The target is a DUF4174 domain-containing protein from Aureimonas.

Target sequence: MANPLAAVRWEQRVLLLFGREPAIQEQMGKLAIDENGLIERRLLVLSVDATVETFAGQPPAMLPSATDLRRQFGVDADSFYTAVLVGLDGGEKWRSTEITAPETIFAVIDAMPMRRAGSEPPRQP

Starting minibinder sequence: NPVLVSLADREKLERELKKRFPEAFAKNRELFEKAFESPEKFVAFFMGMMQSAKPPDKKGVMEVFGPIVDSSGNPKLQAAFSALF

Backbone model:
């Protein structure tokens, strides 16, 4: 399996929330406050513990396995919390082992030249 | 390694851009002529295309630019292109 996120490459950015349920729940609670901010940035948010689940965005028909995602992004199964931001090209852009304010994650996305240039299609063409 | 992108890939990129995005390519032809001198110049060409009046869409980026960068085998080009997204 070469790229577990191939199905969303060039369509959505991906925020992967690896770890234990309490930390994932805390992060998702913060993200839920600005649902429109997630939509505007085309952010697919996936929680990754024993299984992979979609919190926000447009999931592909088949979600990748937790094992494949951990292998691809180098995240240990026993990590309490690791967030990984994946760009439109499928490359890792940012990570943290700390619960992070959504504004910090959004700032990383907003600094991307493709985001700033307005070259992304409108959310609803 | 003096070659950023193989001659075959340069010709493929030119053909596809002229075919699919002729207005954007015509406006950025001078940048295209320099695009293979460095990763920075390639990215400048790409951004010029994306900022034109009729830019490549997502499928254009995925199908035309993506494979060229991937097949280049050049880590600096791949990193510079990746940083845009």
């Amino acid at each position: 399996m070469a790229n577990p996120l191939a199905a969303v490459r060039w369509e959505q950015r991906v925020l992967l929330l690896f770890g234990r349920e309490p930390a994932i729940q805390e992060q998702m609670g913060k993200l839920a406050i600005d649902e429109n901010g997630l939509i505007e940035r085309r952010l697919l948010v996936l929680s990754v513990d024993a299984t992979v689940e979609t919190f926000a965005g447009q999931p592909p028909a088949m979600l990748p396995s937790a094992t494949d995602l951990r292998r691809q992004f180098g995240v240990d199964a026993d990590s309490f919390y690791t967030a990984v931001l994946v760009g439109l090209d499928g490359g890792e852009k940012w990570r943290s082992t700390e619960i992070t304010a959504p504004e910090t994650i959004f700032a990383v996305i907003d600094a991307m030249p493709m985001r700033r240039a307005g070259s992304e299609p409108p959310r609803q063409p | 390694n003096p070659v950023l992108v193989s001659l075959a890939d340069r010709e493929k990129l030119e053909r596809e851009l002229k075919k699919r995005f002729p207005e954007a390519f015509a406006k950025n032809r001078e940048l295209f002529e320099k695009a293979f001198e460095s990763p920075e110049k390639f990215v400048a060409f790409f951004m010029g295309m994306m900022q034109s009046a009729k830019p490549p869409d997502k499928k254009g980026v995925m199908e035309v630019f993506g494979p060229i960068v991937d097949s280049s085998g050049n880590p600096k080009l791949q990193a510079a292109f990746s940083a845009l997204f």

All structures and effects on binding described here are computed predictions, not measurements.

## Candidate 1: positions 51, 70 and 82

With Gln51→Asn, Asp70→Gln and Ser82→Leu, predicted binding is reduced, and the binder cannot be placed reliably. In the starting binder, Asp70 in helix 4 forms a salt bridge with the target's Arg9, and Ser82 in helix 5 hydrogen-bonds to the target's Asp89 and Lys93. Glutamine lacks the charge and leucine the hydroxyl, so either loss could matter. Gln51 in helix 3 has no lasting target contact.

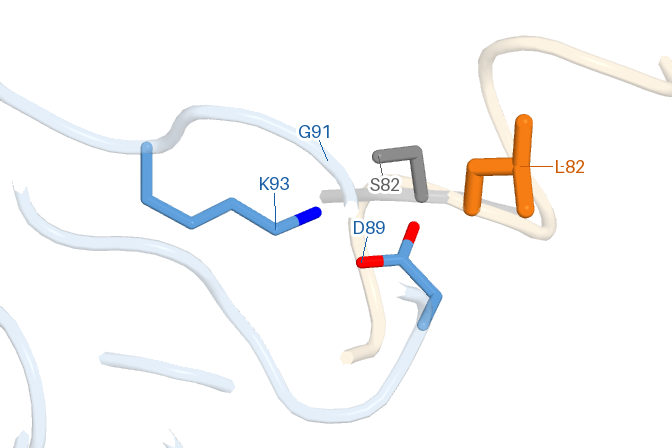
Ser82→Leu near the target's Asp89, Gly91 and Lys93, with the old side chain gray, the new one orange and target residues blue. These views use one predicted model apiece and draw its polar contacts as dashes; some don't hold up in repeat predictions, and the text doesn't count them.

## Candidate 2: positions 83 and 84

Ala83→Leu with Leu84→Ile, both in helix 5, is predicted to be severely damaging and yields no trustworthy pose. The binder's Leu84 rests against the target's Pro113, and its backbone hydrogen-bonds to that of the target's Met114. Isoleucine branches close to the backbone and may disturb this arrangement. Alternatively, leucine may be too large to replace Ala83, which only grazes the target's Lys93 and Pro113.

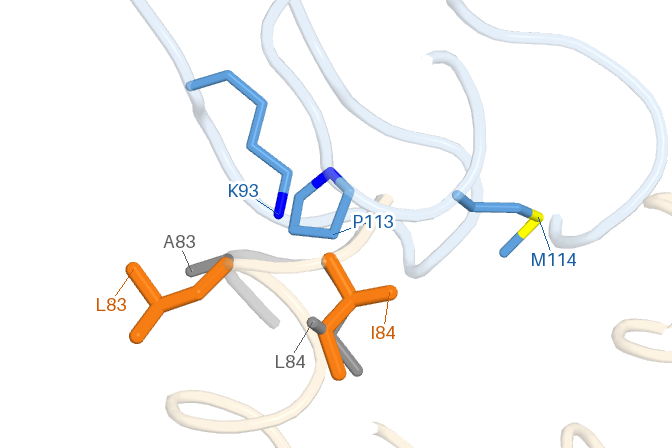
Leu84→Ile and Ala83→Leu beside the target's Lys93, Pro113 and Met114.

## Candidate 3: position 82

Ser82→Lys alone is predicted to be harmful, leaving the binder's placement uncertain. Lysine could in principle pair with the target's Asp89, but it is much longer than serine and brings a positive charge toward the target's Lys93. The site seems to suit a short hydroxyl side chain, which can both donate and accept hydrogen bonds.

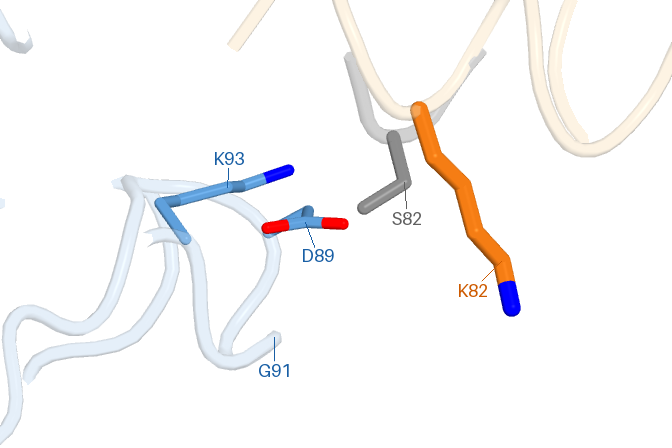
Ser82→Lys with the target's Asp89, Gly91 and Lys93.

## Candidate 4: positions 61 and 62

Val61→Arg and Met62→Ile together reduce predicted binding, and no dependable complex emerges. Both original residues, in helix 4, lie against the target's Trp10. A charged arginine or a stiffer, branched isoleucine may cover its aromatic ring less well, though their effects cannot be separated.

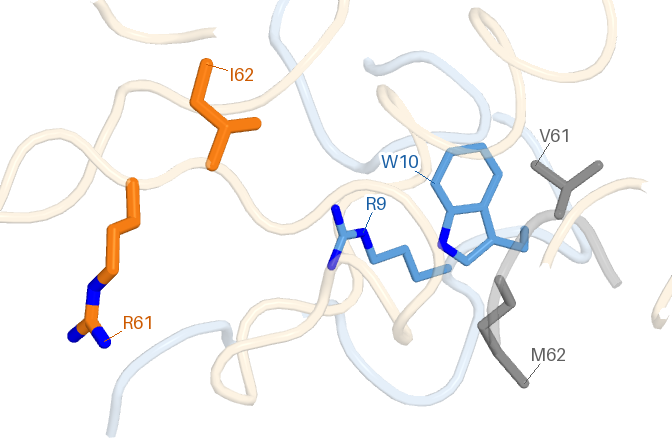
Met62→Ile and Val61→Arg near the target's Arg9 and Trp10, with the variant laid onto the earlier design's pose.

## Candidate 5: positions 84 and 85

Combining Leu84→Phe with Phe85→Tyr sharply reduces predicted binding and leaves the pose unresolved. Phe85, the binder's last residue, nestles among the target's Trp10, Leu88, Asp89 and Met114, and makes backbone-mediated hydrogen bonds with the target's Arg13 and Leu88. Tyrosine adds a hydroxyl that this largely nonpolar site may not accommodate, while phenylalanine at 84 adds bulk beside the target's Pro113.

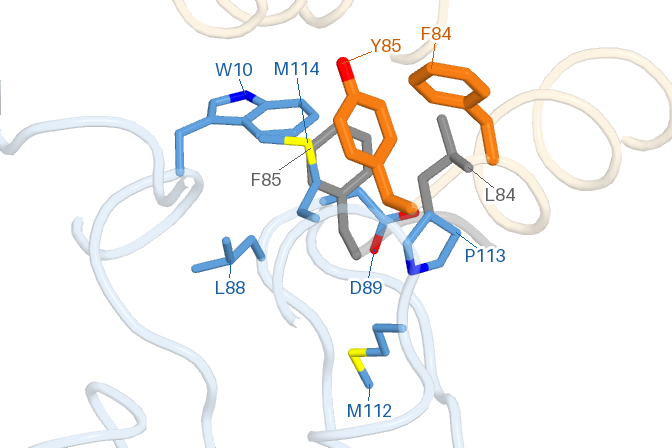
Phe85→Tyr and Leu84→Phe among the target's Trp10, Leu88, Asp89, Met112, Pro113 and Met114.

## Candidate 6: position 84

Leu84→Phe by itself is predicted to be damaging, again without a reliable pose. A rigid ring may fit poorly against the target's Pro113 while the backbone stays paired with the target's Met114. The loss is smaller than in candidate 5, suggesting that Tyr85 adds a cost of its own there.

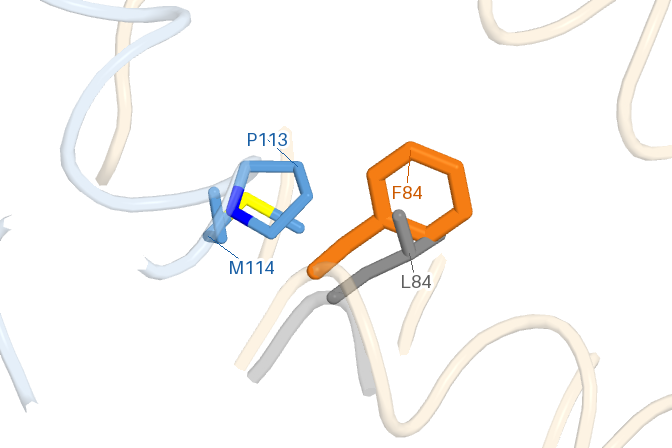
Leu84→Phe next to the target's Pro113 and Met114.

## Candidate 7: positions 83 and 85

Ala83→Met with Phe85→Tyr is predicted to be very harmful, and the model finds no convincing placement. This repeated large loss with Tyr85 fits the idea that the site between the target's Trp10, Leu88 and Met114 disfavors a hydroxyl. As in candidate 2, however, the binder's small Ala83 is also enlarged and may share the blame.

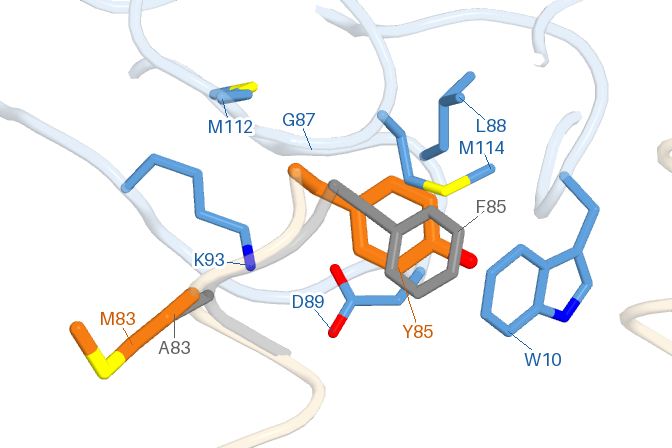
Phe85→Tyr and Ala83→Met, laid onto the earlier design's pose, near target residues including Trp10, Leu88, Lys93 and Met114.

## Candidate 8: positions 2 and 84

With Pro2→Glu and Leu84→Arg, predicted binding is improved, and this becomes the best design so far. Position 2, in the binder's opening loop, has no stable target contact before or after. Arg84 preserves the contact with the target's Pro113 and the backbone bond to the target's Met114, plausibly because its flexible hydrocarbon stem can stand in for leucine.

Elsewhere, the binder's Lys59 gains packing and a salt bridge with the target's Glu11, and the binder's Lys58 no longer sits near the like-charged target residue Arg42. The binder's Met47 and Val61 lose contact with the target's Pro113 and Trp10, respectively. The more favorable charge arrangement may explain the gain, but neither mutation can be credited alone.

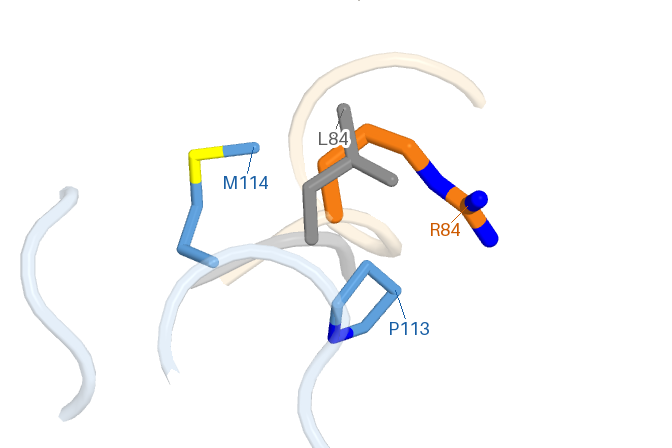
Leu84→Arg beside the target's Pro113 and Met114.

## Candidate 9: positions 59 and 66

Lys59→Arg and Gly66→Arg, both in helix 4, greatly reduce predicted binding relative to candidate 8, with no credible pose. Arginine keeps the charge of Lys59, but its broader tip may pair differently with the target's Glu11. Gly66 only brushes the target's Trp10, and a long side chain there could crowd the ring.

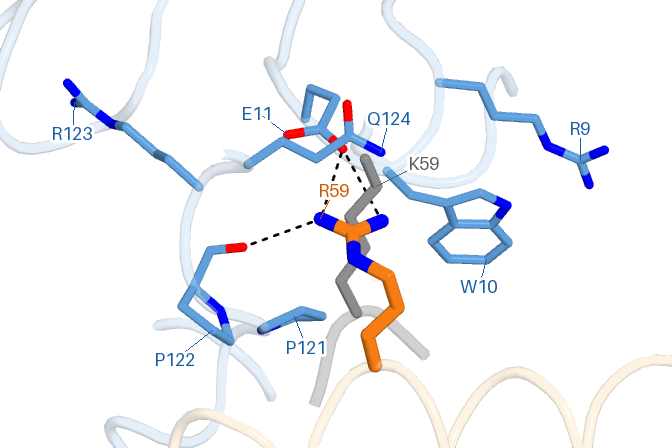
Lys59→Arg with the target's Arg9, Trp10, Glu11 and residues Pro121 to Gln124.

## Candidate 10: positions 36, 37 and 84

Phe36→Tyr, Glu37→Asp and Arg84→Leu are together predicted to be harmful. The binder's loop positions 36 and 37 make no sustained target contact in either form, and Leu84 keeps the contacts of Arg84. The binder's Asp70, however, loses its salt bridge with the target's Arg9, and the binder's Phe81 leaves the target's Trp10. Its Lys58 again approaches the target's Arg42. These changes may outweigh the packing gained by the binder's Met47 and Lys58 on the target's Pro113 and Met114, respectively.

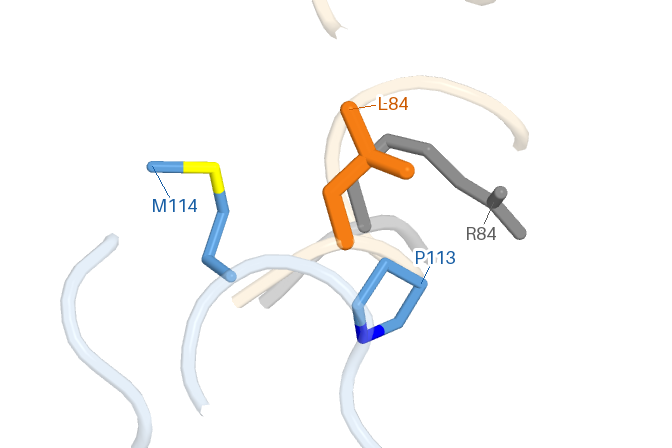
Arg84→Leu near the target's Pro113 and Met114.

## Candidate 11: positions 47, 82 and 84

For Met47→Ala, Ser82→Ala and Arg84→Leu, predicted binding is much reduced and the pose is uncertain. In the best design so far, Met47 of helix 3 lies against the target's Met114, which alanine is probably too short to reach. Ala82 lacks the hydroxyl suited to the target's Asp89 and Lys93. These truncations are likelier causes than Leu84, which other well-placed designs contain.

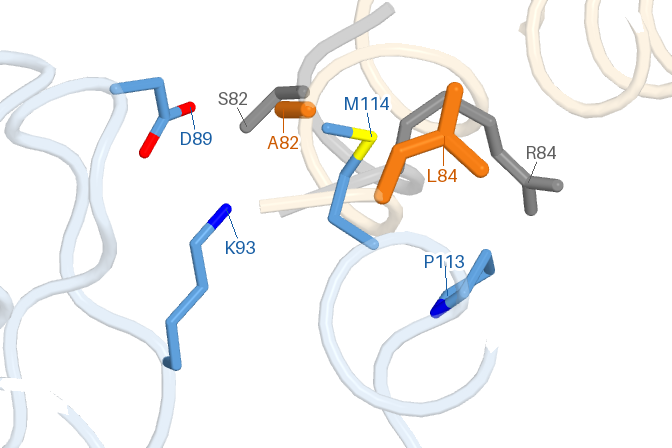
Arg84→Leu and Ser82→Ala with the target's Asp89, Lys93, Pro113 and Met114.

## Candidate 12: positions 46 and 84

Phe46→Trp with Arg84→Lys is predicted to be highly damaging, and the binder has no reliable placement. Phe46 in helix 3 presses on the target's Met114, where tryptophan's larger ring system may not fit. Lysine keeps the charge and flexibility of Arg84 and looks the milder change, but is not tested alone.

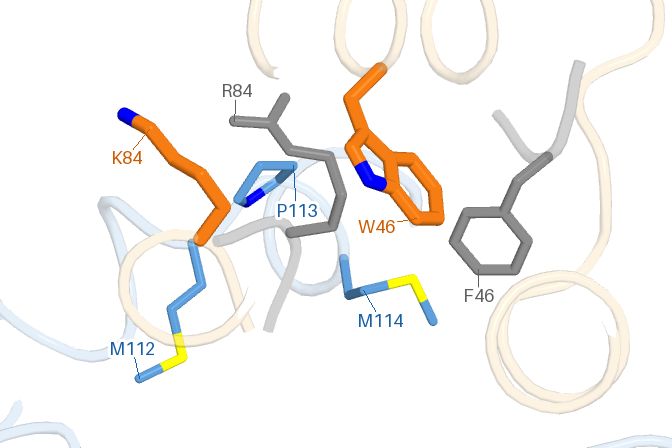
Arg84→Lys and Phe46→Trp around the target's Met112, Pro113 and Met114.

## Candidate 13: positions 47 and 55

Met47→Phe and Pro55→Asp lower predicted binding steeply, leaving no dependable pose. Phenylalanine is hydrophobic but may not mold around the target's Met114 as methionine can. Pro55 in helix 4 has no persistent target contact, though replacing it could alter the binder's own shape.

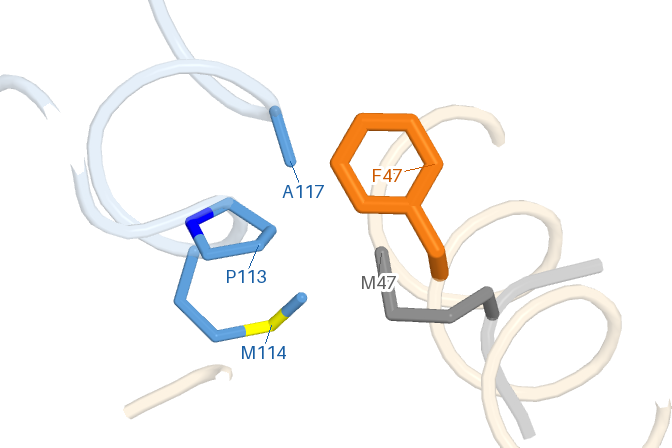
Met47→Phe near the target's Pro113, Met114 and Ala117.

## Candidate 14: positions 81, 82 and 85

Phe81→Ala, Ser82→Met and Phe85→Leu are jointly predicted to be very damaging, and the complex is poorly defined. The binder's last helix and terminus lose the aromatic rings that meet the target's Trp10, along with the hydroxyl facing the target's Asp89 and Lys93. Any of these losses could be responsible.

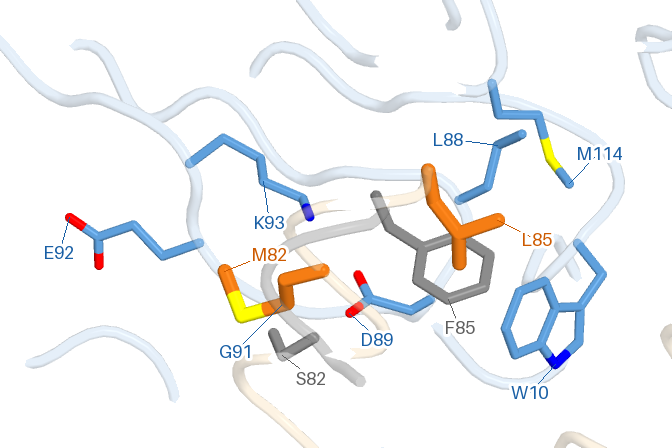
Phe85→Leu and Ser82→Met among target residues including Trp10, Leu88, Asp89, Lys93 and Met114.

## Candidate 15: position 56

Pro56→Glu is predicted to be advantageous and is carried forward into the best design so far. Neither residue at this helix 4 position holds a contact with the target, although the binder's nearby Lys58 now reaches the target's Ser119. The benefit is probably indirect, perhaps because glutamate suits the start of the helix, and the contacts do not establish the cause.

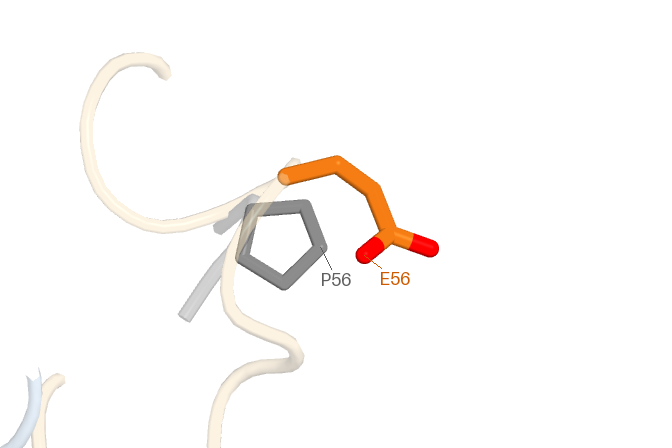
Pro56→Glu, with no target residue close enough to be drawn.

## Candidate 16: position 70

Asp70→Glu strongly reduces predicted binding compared with candidate 15. The salt bridge with the target's Arg9 survives, so the contacts do not explain the loss. The extra methylene may make the pairing geometry less favorable, in which case length matters here as well as charge.

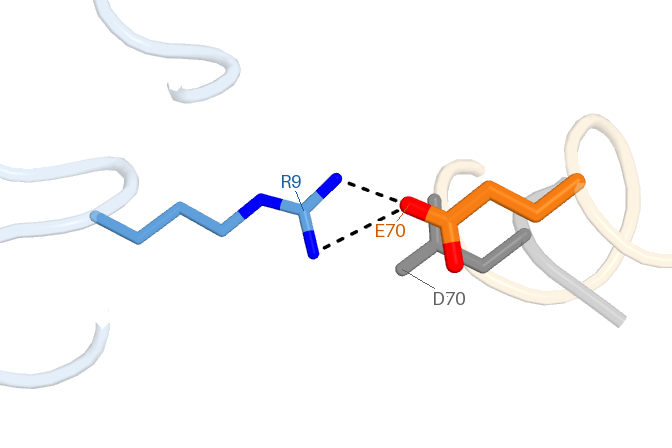
Asp70→Glu facing the target's Arg9.

## Candidate 17: positions 12, 71 and 84

Lys12→Arg, Ser71→Asn and Arg84→Leu are together predicted to be helpful, and all are kept. Positions 12 in helix 1 and 71 in helix 4 have no steady hold on the target before or after. Leu84 retains the contacts with the target's Pro113 and Met114, while the binder's Lys58 lets go of the target's Ser119. The contacts do not account for the gain, but arginine at 84 appears dispensable.

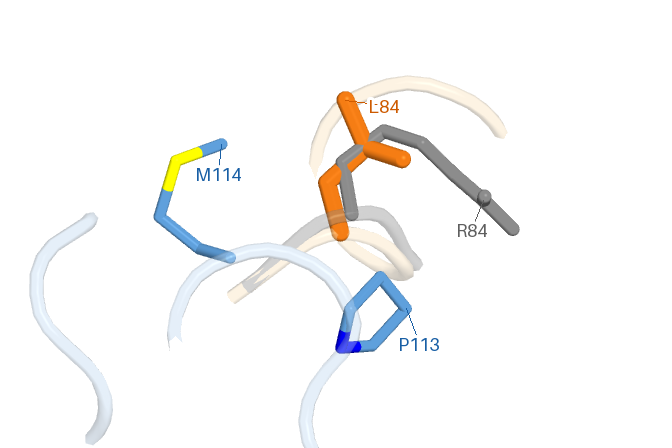
Arg84→Leu against the target's Pro113 and Met114.

## What the predictions favor

Candidate 17 is the best design overall, with a confidently modelled interface and predicted binding greatly improved over the start.

Final sequence: NEVLVSLADRERLERELKKRFPEAFAKNRELFEKAFESPEKFVAFFMGMMQSAKPEDKKGVMEVFGPIVDNSGNPKLQAAFSALF

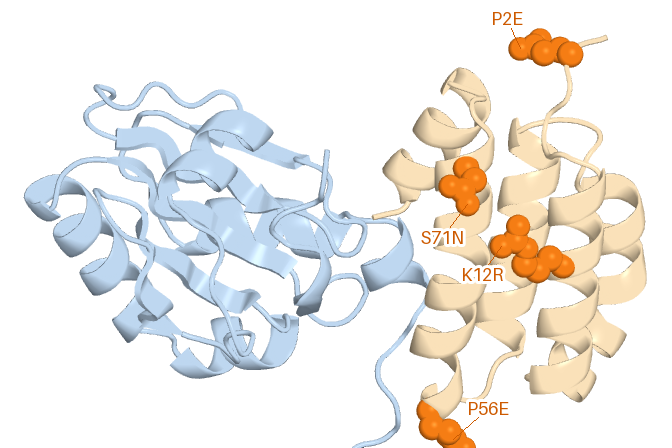
The final complex, with the target pale blue, the binder pale orange and side chains that differ from the start as orange spheres.

The net mutations are Pro2→Glu, Lys12→Arg, Pro56→Glu and Ser71→Asn. None makes a steady target contact, so they presumably act through the binder's conformation or positioning.

The predictions favor hydrophobic cover for the target's Met114, supplied by the binder's Phe46, Met47, Met50 and Phe85. The target's Trp10 is covered by the binder's Met62, Glu63, Phe81 and Phe85, with the last also meeting the target's Leu88 and Asp89. At binder position 84, leucine or arginine can lie against the target's Pro113 while the backbone pairs with the target's Met114. The favored polar partners are the binder's Ser82 for the target's Asp89 and Lys93, its Asp70 for the target's Arg9, and its Lys59 for the target's Glu11.

The clearest changes to avoid, each predicted to be harmful alone, are lysine at binder position 82, phenylalanine at 84 and glutamate at 70. Combined mutations also argue, less directly, against other replacements of Ser82, enlarging Phe46, Gly66 or Ala83, and altering Met47, Met62, Phe81 or Phe85. In these predictions, the target favors side chains matched in size and shape as well as in charge and polarity.